A nanobody against ribosomal protein uL22

The target is large ribosomal subunit protein uL22 from Erythrobacter litoralis: MGKAKSPRRVADNEALAVGTTIRGSAQKLNLVAELIRGKKAEEALNILAFSKKAMARDASKVLASAIANAENNHDLDVDALVVAEASVGKSITMKRFHTRGRGKSTRILKPFSKLRIVVREVEEA

The starting nanobody is: QLQLVESGGGLVQAGGSMRLSCAASRNSGNMSVGWHRQAPGKQRELVAKILRGFTLYADSVKGRFTISRDNTKNTVYLQMNSLKVEDTAVYYCAALDYPLDLEYWGQGTQVTVSS

A model of the two together, with the target as the first chain:
Amino acid sequence: MGKAKSPRRVADNEALAVGTTIRGSAQKLNLVAELIRGKKAEEALNILAFSKKAMARDASKVLASAIANAENNHDLDVDALVVAEASVGKSITMKRFHTRGRGKSTRILKPFSKLRIVVREVEEA
Amino acid sequence: QLQLVESGGGLVQAGGSMRLSCAASRNSGNMSVGWHRQAPGKQRELVAKILRGFTLYADSVKGRFTISRDNTKNTVYLQMNSLKVEDTAVYYCAALDYPLDLEYWGQGTQVTVSS
């Protein structure tokens, strides 16, 4: 059903980072990603640093990586960065089996998600 | 490994100032370095953090505390002004190396603010 999407290339004023094995559901991670979309990088870091959500720490690591990439590899002004994309997908599901006392098994699923963050240098951010 | 050594804590009167230092045993300029504090009977909380050029502060300390970094000494400072009794806590320095997903902690330094 439908075509596979081609990966978007990033523009010269953008930098990318991906976290591929973040423990938790994509729905919960997307709630965290929504908090930072469109925010200045500094504001986004602050939101994540003071969030009580467990996945916020993982999101902060991905954002920090995108900022580092922007500065080190693309020579962008980190004070002018905004979070242009914060997209979430499923990564893997770790399956575990737990045997009950009457010989039956219960499947326990541990979802993992991925987070893609693109930061963009903007003049008026 | 990375070792962090805190210094500068002690007793100070309310309204006073104090500067904490966190000396790293090697270059930590590419790491996130921050100060956390834990008051008696409370959970540890982030106070301030520096990452590259970004500085982040808890609302309770904004305008009074300033975090800074001296890369020539591999040292991060927390300048604490207009101290309040509520700032009394053990202050911990922590560094996070994002590429290696490693977290390093100092031993803590006591800050006591008397009225």

Numbering runs sequentially along each chain and follows no antibody scheme. The site is mostly helical. Target Ala41, Leu45, Ala49, Phe50, Ala64, Ile67 and Val78 offer nonpolar surface, alongside polar Asn46, basic Lys61 and acidic Glu42, Glu71, Asp77 and Asp79. The nanobody engages mainly through CDR2, with help from CDR3 and the framework.

All structures and binding effects here are computed, and none is measured. Each step modifies the incumbent, the best design so far.

1. Leucine 51 to valine shortens a CDR2 side chain that rests against target Leu45 and Ala64. The substitution is expected to enhance affinity and is kept. Valine touches only Leu45, but binder Arg52 gains contact with target Ile67, so the smaller residue may let the loop settle differently.

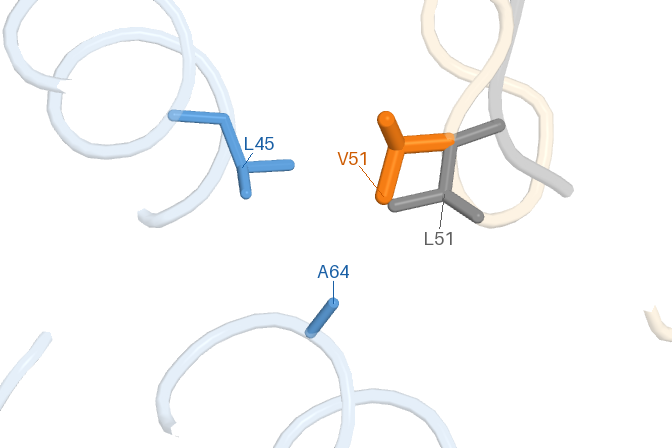
Leucine 51 to valine near target Leu45 and Ala64, with the old side chain gray, the new one orange and target residues blue. Each close-up shows one of several predicted models, with close polar atoms joined by dashes; the text counts only contacts that most of the models share.

2. Tyrosine 57 to arginine alters a CDR2 residue that only grazes target Asn46 and Phe50. Predicted binding is about the same, and the incumbent stays. Arginine makes equally faint contact, which suggests a peripheral side chain.

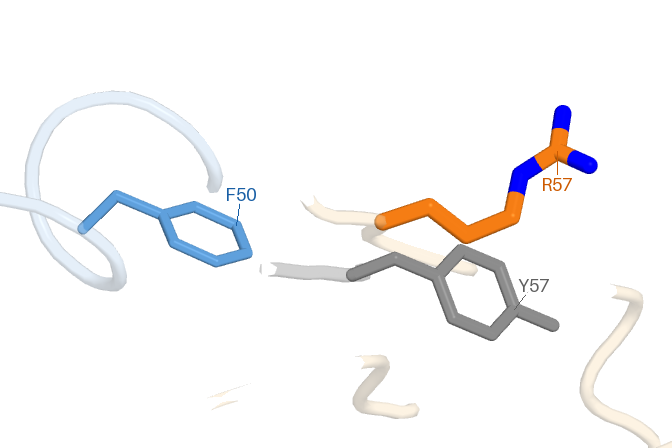
Tyrosine 57 to arginine beside target Phe50.

3. Arginine 52 to leucine replaces a CDR2 residue that lies against target Ile67 and Ala68 and forms a salt bridge with Glu71. By the model, the variant is more likely to bind, and it becomes the incumbent. Leucine covers target Ala64 and Ile67, where nonpolar contact is apparently worth more than the charge pair.

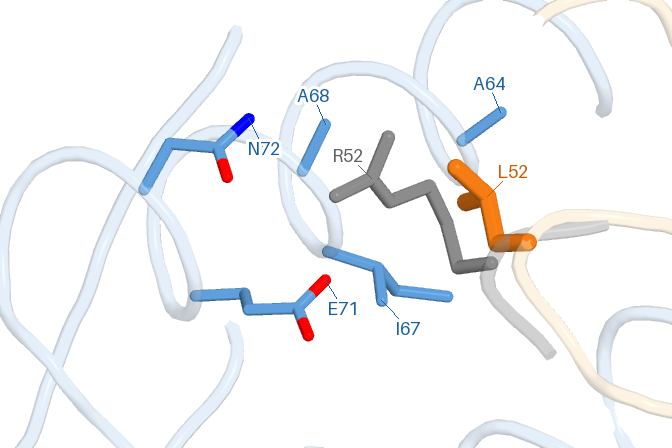
Arginine 52 to leucine among target Ala64, Ile67, Ala68 and Glu71.

4. Tyrosine 57 to proline comes with aspartate 101 to phenylalanine. The tyrosine is marginal, while the CDR3 aspartate pairs with target Arg57 and Lys61. Expected affinity falls sharply, and both are discarded. No reliable complex emerges; lost salt bridges or a backbone constrained by proline could be responsible.

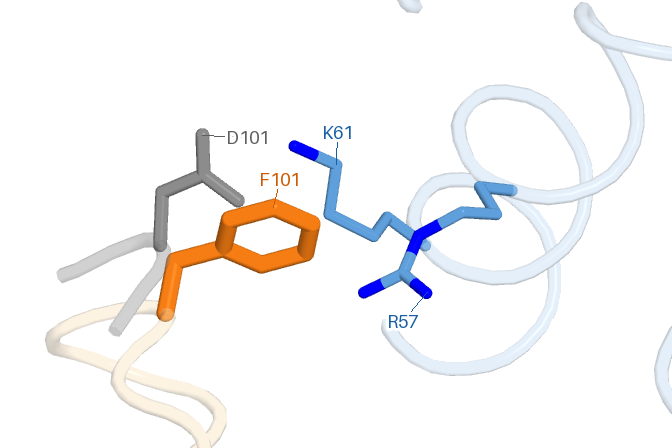
Aspartate 101 to phenylalanine near target Arg57 and Lys61.

5. Phenylalanine 54 to lysine in CDR2 accompanies tyrosine 98 to lysine in CDR3. The phenylalanine sits among target Glu42, Leu45, Ile67 and Val78, and the tyrosine against Lys61 and Ala64. The model finds binding far less likely, so the incumbent stands. The variant's placement is uncertain, but one lysine would plausibly bury a charge and the other repel target Lys61.

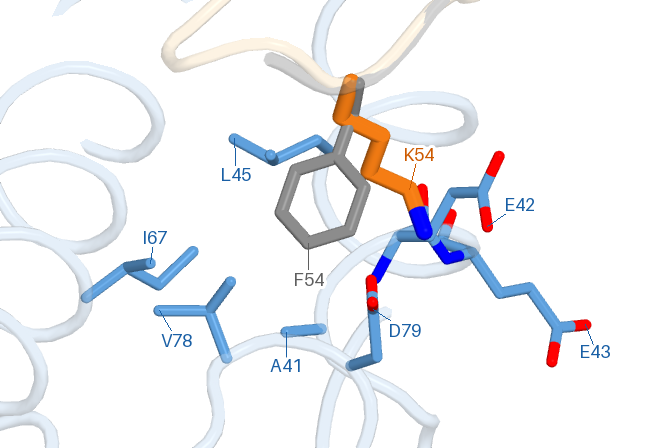
Phenylalanine 54 to lysine, overlaid on the earlier pose, near target Glu42, Leu45, Ile67 and Val78.

6. Glycine 53 to arginine is paired with tyrosine 98 to leucine. The CDR2 glycine has no steady partner, and the tyrosine touches target Lys61 and Ala64. Together they are expected to enhance affinity, and both carry forward. Arginine forms a salt bridge with target Glu71, while leucine stays against Lys61. Recovering the pairing given up in step 3 may help, though neither substitution is tested alone.

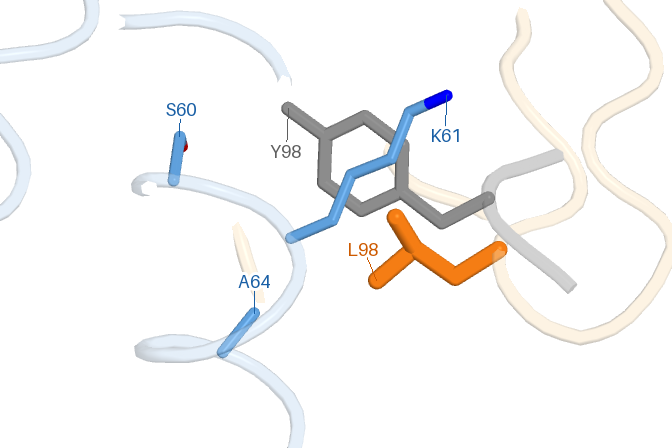
Tyrosine 98 to leucine beside target Ser60, Lys61 and Ala64.

7. Tyrosine 57 to methionine and glutamate 103 to glutamine alter a marginal contact and a CDR3 salt bridge to target Arg57. Expected affinity hardly moves, and neither is kept. Methionine skims target Asn46 and Phe50, and glutamine has no steady contact, so that bridge seems dispensable.

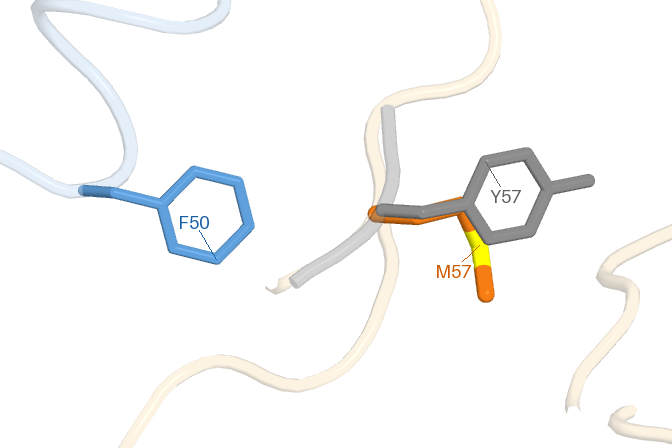
Tyrosine 57 to methionine beside target Phe50.

8. Phenylalanine 54 to asparagine removes the ring from target Glu42, Leu45, Ile67 and Val78, while aspartate 101 to glutamate lengthens the partner of target Lys61. The pair is expected to reduce affinity greatly and is dropped. The model cannot place this variant with confidence. A small polar amide probably suits the nonpolar patch poorly, although the longer acid may contribute.

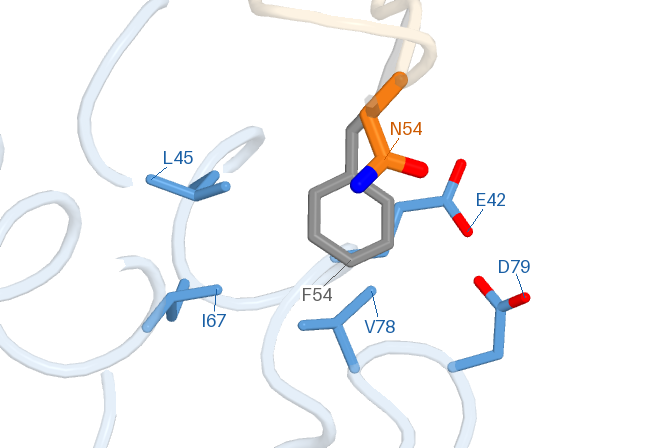
Phenylalanine 54 to asparagine, overlaid on the earlier pose, near target Leu45, Ile67 and Val78.

9. Leucine 56 to aspartate and tyrosine 57 to phenylalanine change adjacent CDR2 residues. The leucine contacts target Leu45 and Asn46, and the tyrosine brushes Asn46 and Phe50. Binding becomes much less likely, by the model, and the incumbent remains. There is no dependable structure, but a charge beside target Leu45 is a likelier cause than the missing hydroxyl.

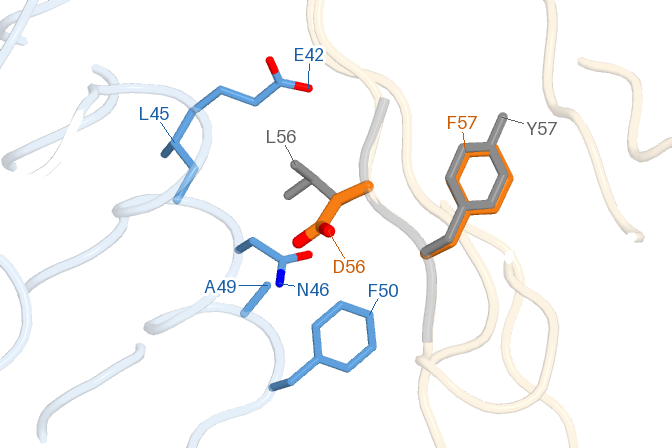
Leucine 56 to aspartate and tyrosine 57 to phenylalanine, overlaid on the earlier pose, near target Leu45, Asn46 and Phe50.

10. Leucine 52 to glycine and leucine 56 to alanine trim two side chains, the first touching target Ala64, Ile67 and Ala68, the second Leu45 and Asn46. A large loss of affinity is predicted, and the pair is set aside. The binding mode is unresolved. Glycine may both strip away nonpolar contact and loosen the loop, but its effect is not isolated.

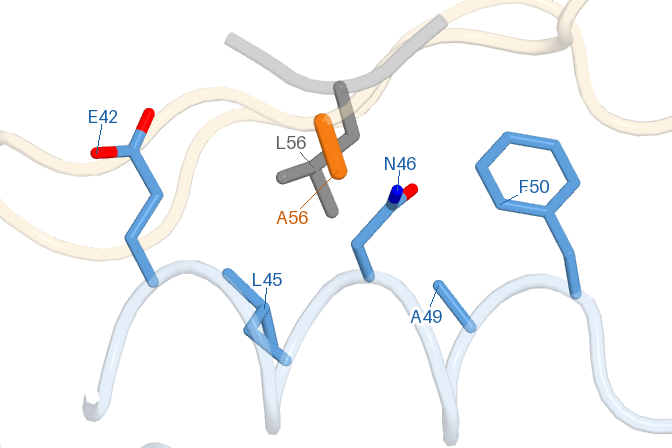
Leucine 56 to alanine near target Leu45 and Asn46.

11. Phenylalanine 54 to leucine, made alone, replaces the ring that meets target Glu42, Leu45, Ile67 and Val78. This variant is far less likely to bind, by the model, and is not retained. Leucine reaches only Glu42 and Val78, apparently leaving the patch underfilled.

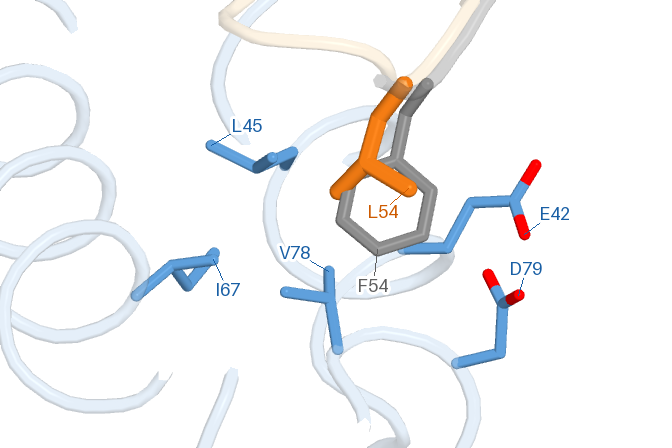
Phenylalanine 54 to leucine among target Glu42, Leu45, Ile67 and Val78.

12. Phenylalanine 54 to leucine, at that same patch, now joins leucine 56 to alanine, beside target Leu45 and Asn46. The combination is expected to enhance affinity and becomes the incumbent. Binder Leu54 reaches target Ala41, Glu42, Ile67 and Val78, and the alanine keeps both of its predecessor's contacts. Binder Asn30 and Lys49 gain hydrogen bonds to target Asn72 and Ser60, respectively, and binder Val51 regains target Ala64. Only the alanine distinguishes this variant from step 11, so less bulk at 56 may let the whole face seat more closely.

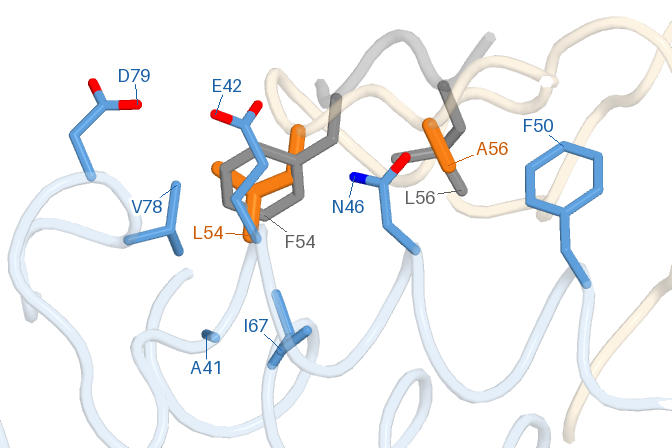
Phenylalanine 54 to leucine and leucine 56 to alanine near target Ala41, Glu42, Asn46, Ile67 and Val78.

13. Threonine 55 to tryptophan comes with leucine 98 to tyrosine. The threonine makes backbone hydrogen bonds with target Glu42 and Asn46 and a further bond to Glu42; the leucine touches Lys61 and Ala64. Predicted affinity drops steeply, and neither is adopted. No trustworthy pose results. Since earlier incumbents carry tyrosine at 98, suspicion falls on tryptophan disrupting the hydrogen bonds.

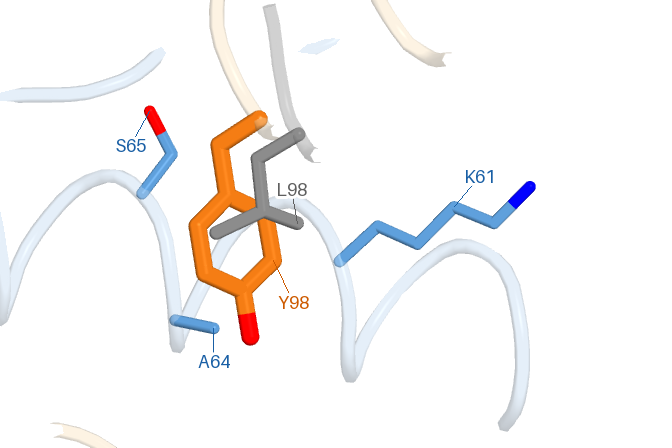
Leucine 98 to tyrosine beside target Lys61, Ala64 and Ser65.

14. Arginine 53 to lysine accompanies leucine 96 to asparagine. The arginine now bridges to target Glu71, Asp77 and Asp79 and touches Val78, while the CDR3 leucine leans on Lys61. These substitutions are expected to reduce affinity, so the incumbent holds. Lysine keeps the loop partners but misses Glu71, and asparagine finds no steady partner. Either loss could matter.

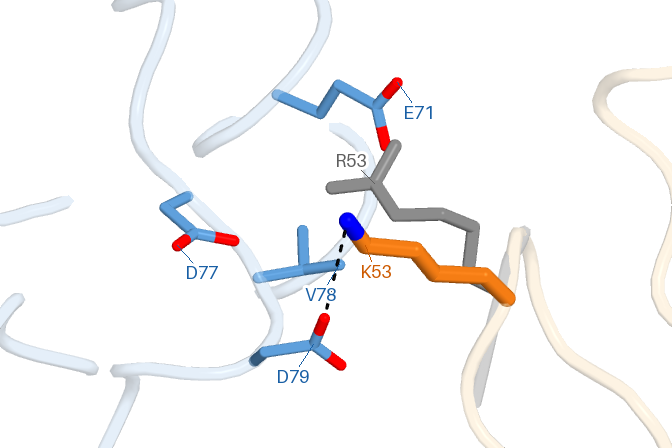
Arginine 53 to lysine near target Glu71, Asp77, Val78 and Asp79.

15. Leucine 54 to methionine is combined with alanine 56 to isoleucine. The leucine contacts target Ala41, Glu42, Ile67 and Val78, and the alanine Leu45 and Asn46. By the model, binding is much less likely, and both are rejected. Methionine adds target Leu45 and isoleucine adds Ala49, yet the contacts gained by binder Asn30, Lys49 and Val51 in step 12 disappear. Local bulk may prop the rest of the interface apart.

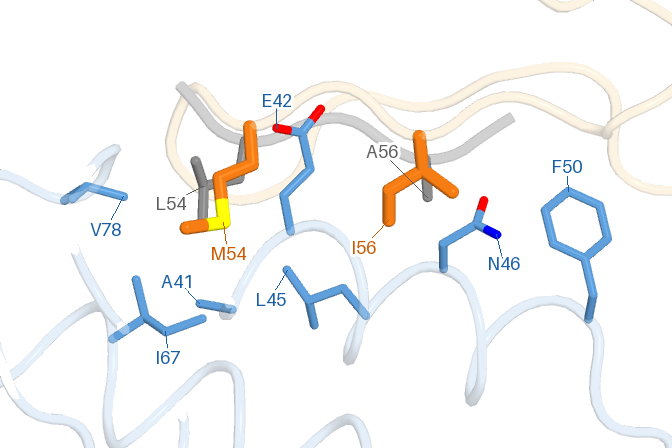
Leucine 54 to methionine and alanine 56 to isoleucine near target Leu45, Asn46, Ile67 and Val78.

16. Methionine 31 to aspartate and serine 32 to valine change two CDR1 residues with no steady target contact. The model makes this variant more likely to bind, and it takes over as incumbent. Aspartate still has no partner and valine just grazes target Ala64, so the contacts do not explain the gain.

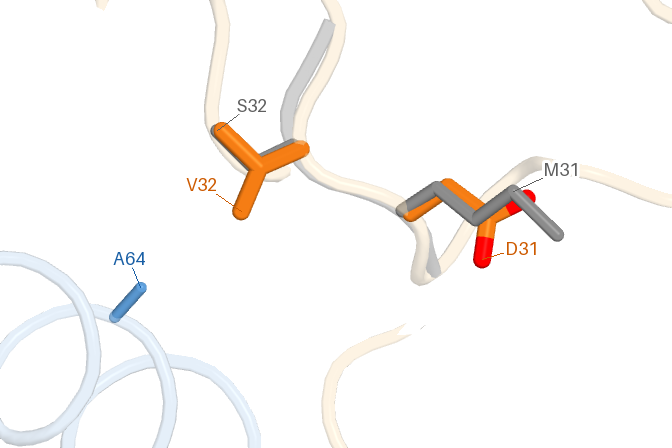
Methionine 31 to aspartate and serine 32 to valine, with target Ala64.

17. Arginine 53 to threonine comes with tyrosine 57 to glutamine. The arginine engages target Glu71, Asp77, Val78 and Asp79, and the tyrosine has a backbone hydrogen bond to Asn46. Expected affinity is essentially unchanged, and the incumbent stays. Glutamine preserves that bond, while threonine only skims target Glu42, Val78 and Asp79. Binder Val51 gains target Ile67, and binder Thr55 loses a hydrogen bond to target Glu42. The salt bridges may be worth less than they appear, or other changes may offset their loss.

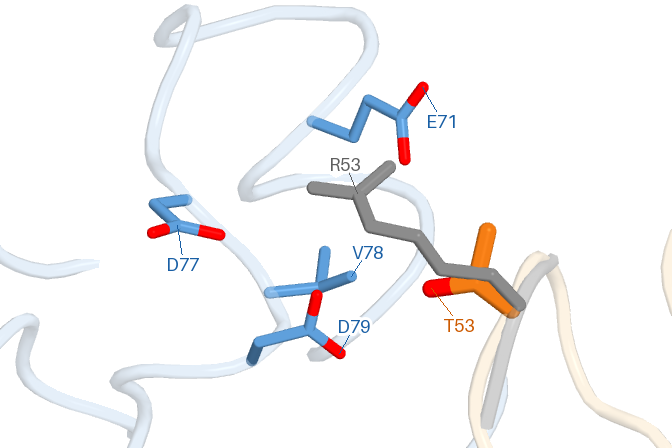
Arginine 53 to threonine near target Glu71, Asp77, Val78 and Asp79.

The best design is that of step 16, which by the model is far more likely to bind than the start. It carries Asp31, Val32, Val51, Leu52, Arg53, Leu54, Ala56 and Leu98.

Its sequence is: QLQLVESGGGLVQAGGSMRLSCAASRNSGNDVVGWHRQAPGKQRELVAKIVLRLTAYADSVKGRFTISRDNTKNTVYLQMNSLKVEDTAVYYCAALDLPLDLEYWGQGTQVTVSS

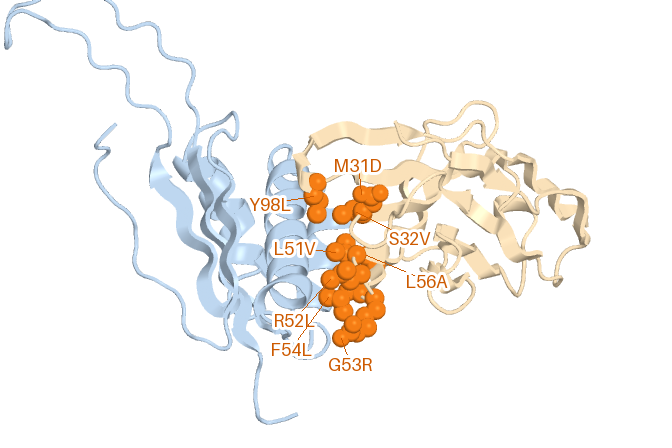
The final complex, with the target pale blue, the binder pale orange and side chains that differ from the start as orange spheres.

The predictions favor a compact nonpolar CDR2 face, with binder Val51, Leu52 and Leu54 covering target Leu45, Ala64, Ile67 and Val78. Sizes at 54 and 56 need choosing together, since leucine at 54 is favored with alanine at 56 and strongly disfavored with leucine there. Around this core, the favored design keeps binder Thr55 bonded to target Glu42 and Asn46, binder Asp101 paired with target Lys61, and leucines at 96 and 98 against target Lys61 and Ala64.

Arginine at 53 complements the target's acidic residues but appears replaceable, as do the side chains at binder positions 57 and 103. The predictions disfavor variants with charged or polar residues at 54 or 56, glycine at 52, tryptophan at 55, proline at 57 or phenylalanine at 101, although each is seen only alongside another substitution. They also disfavor extra bulk at 54 and 56 that adds local contacts while costing others across the interface.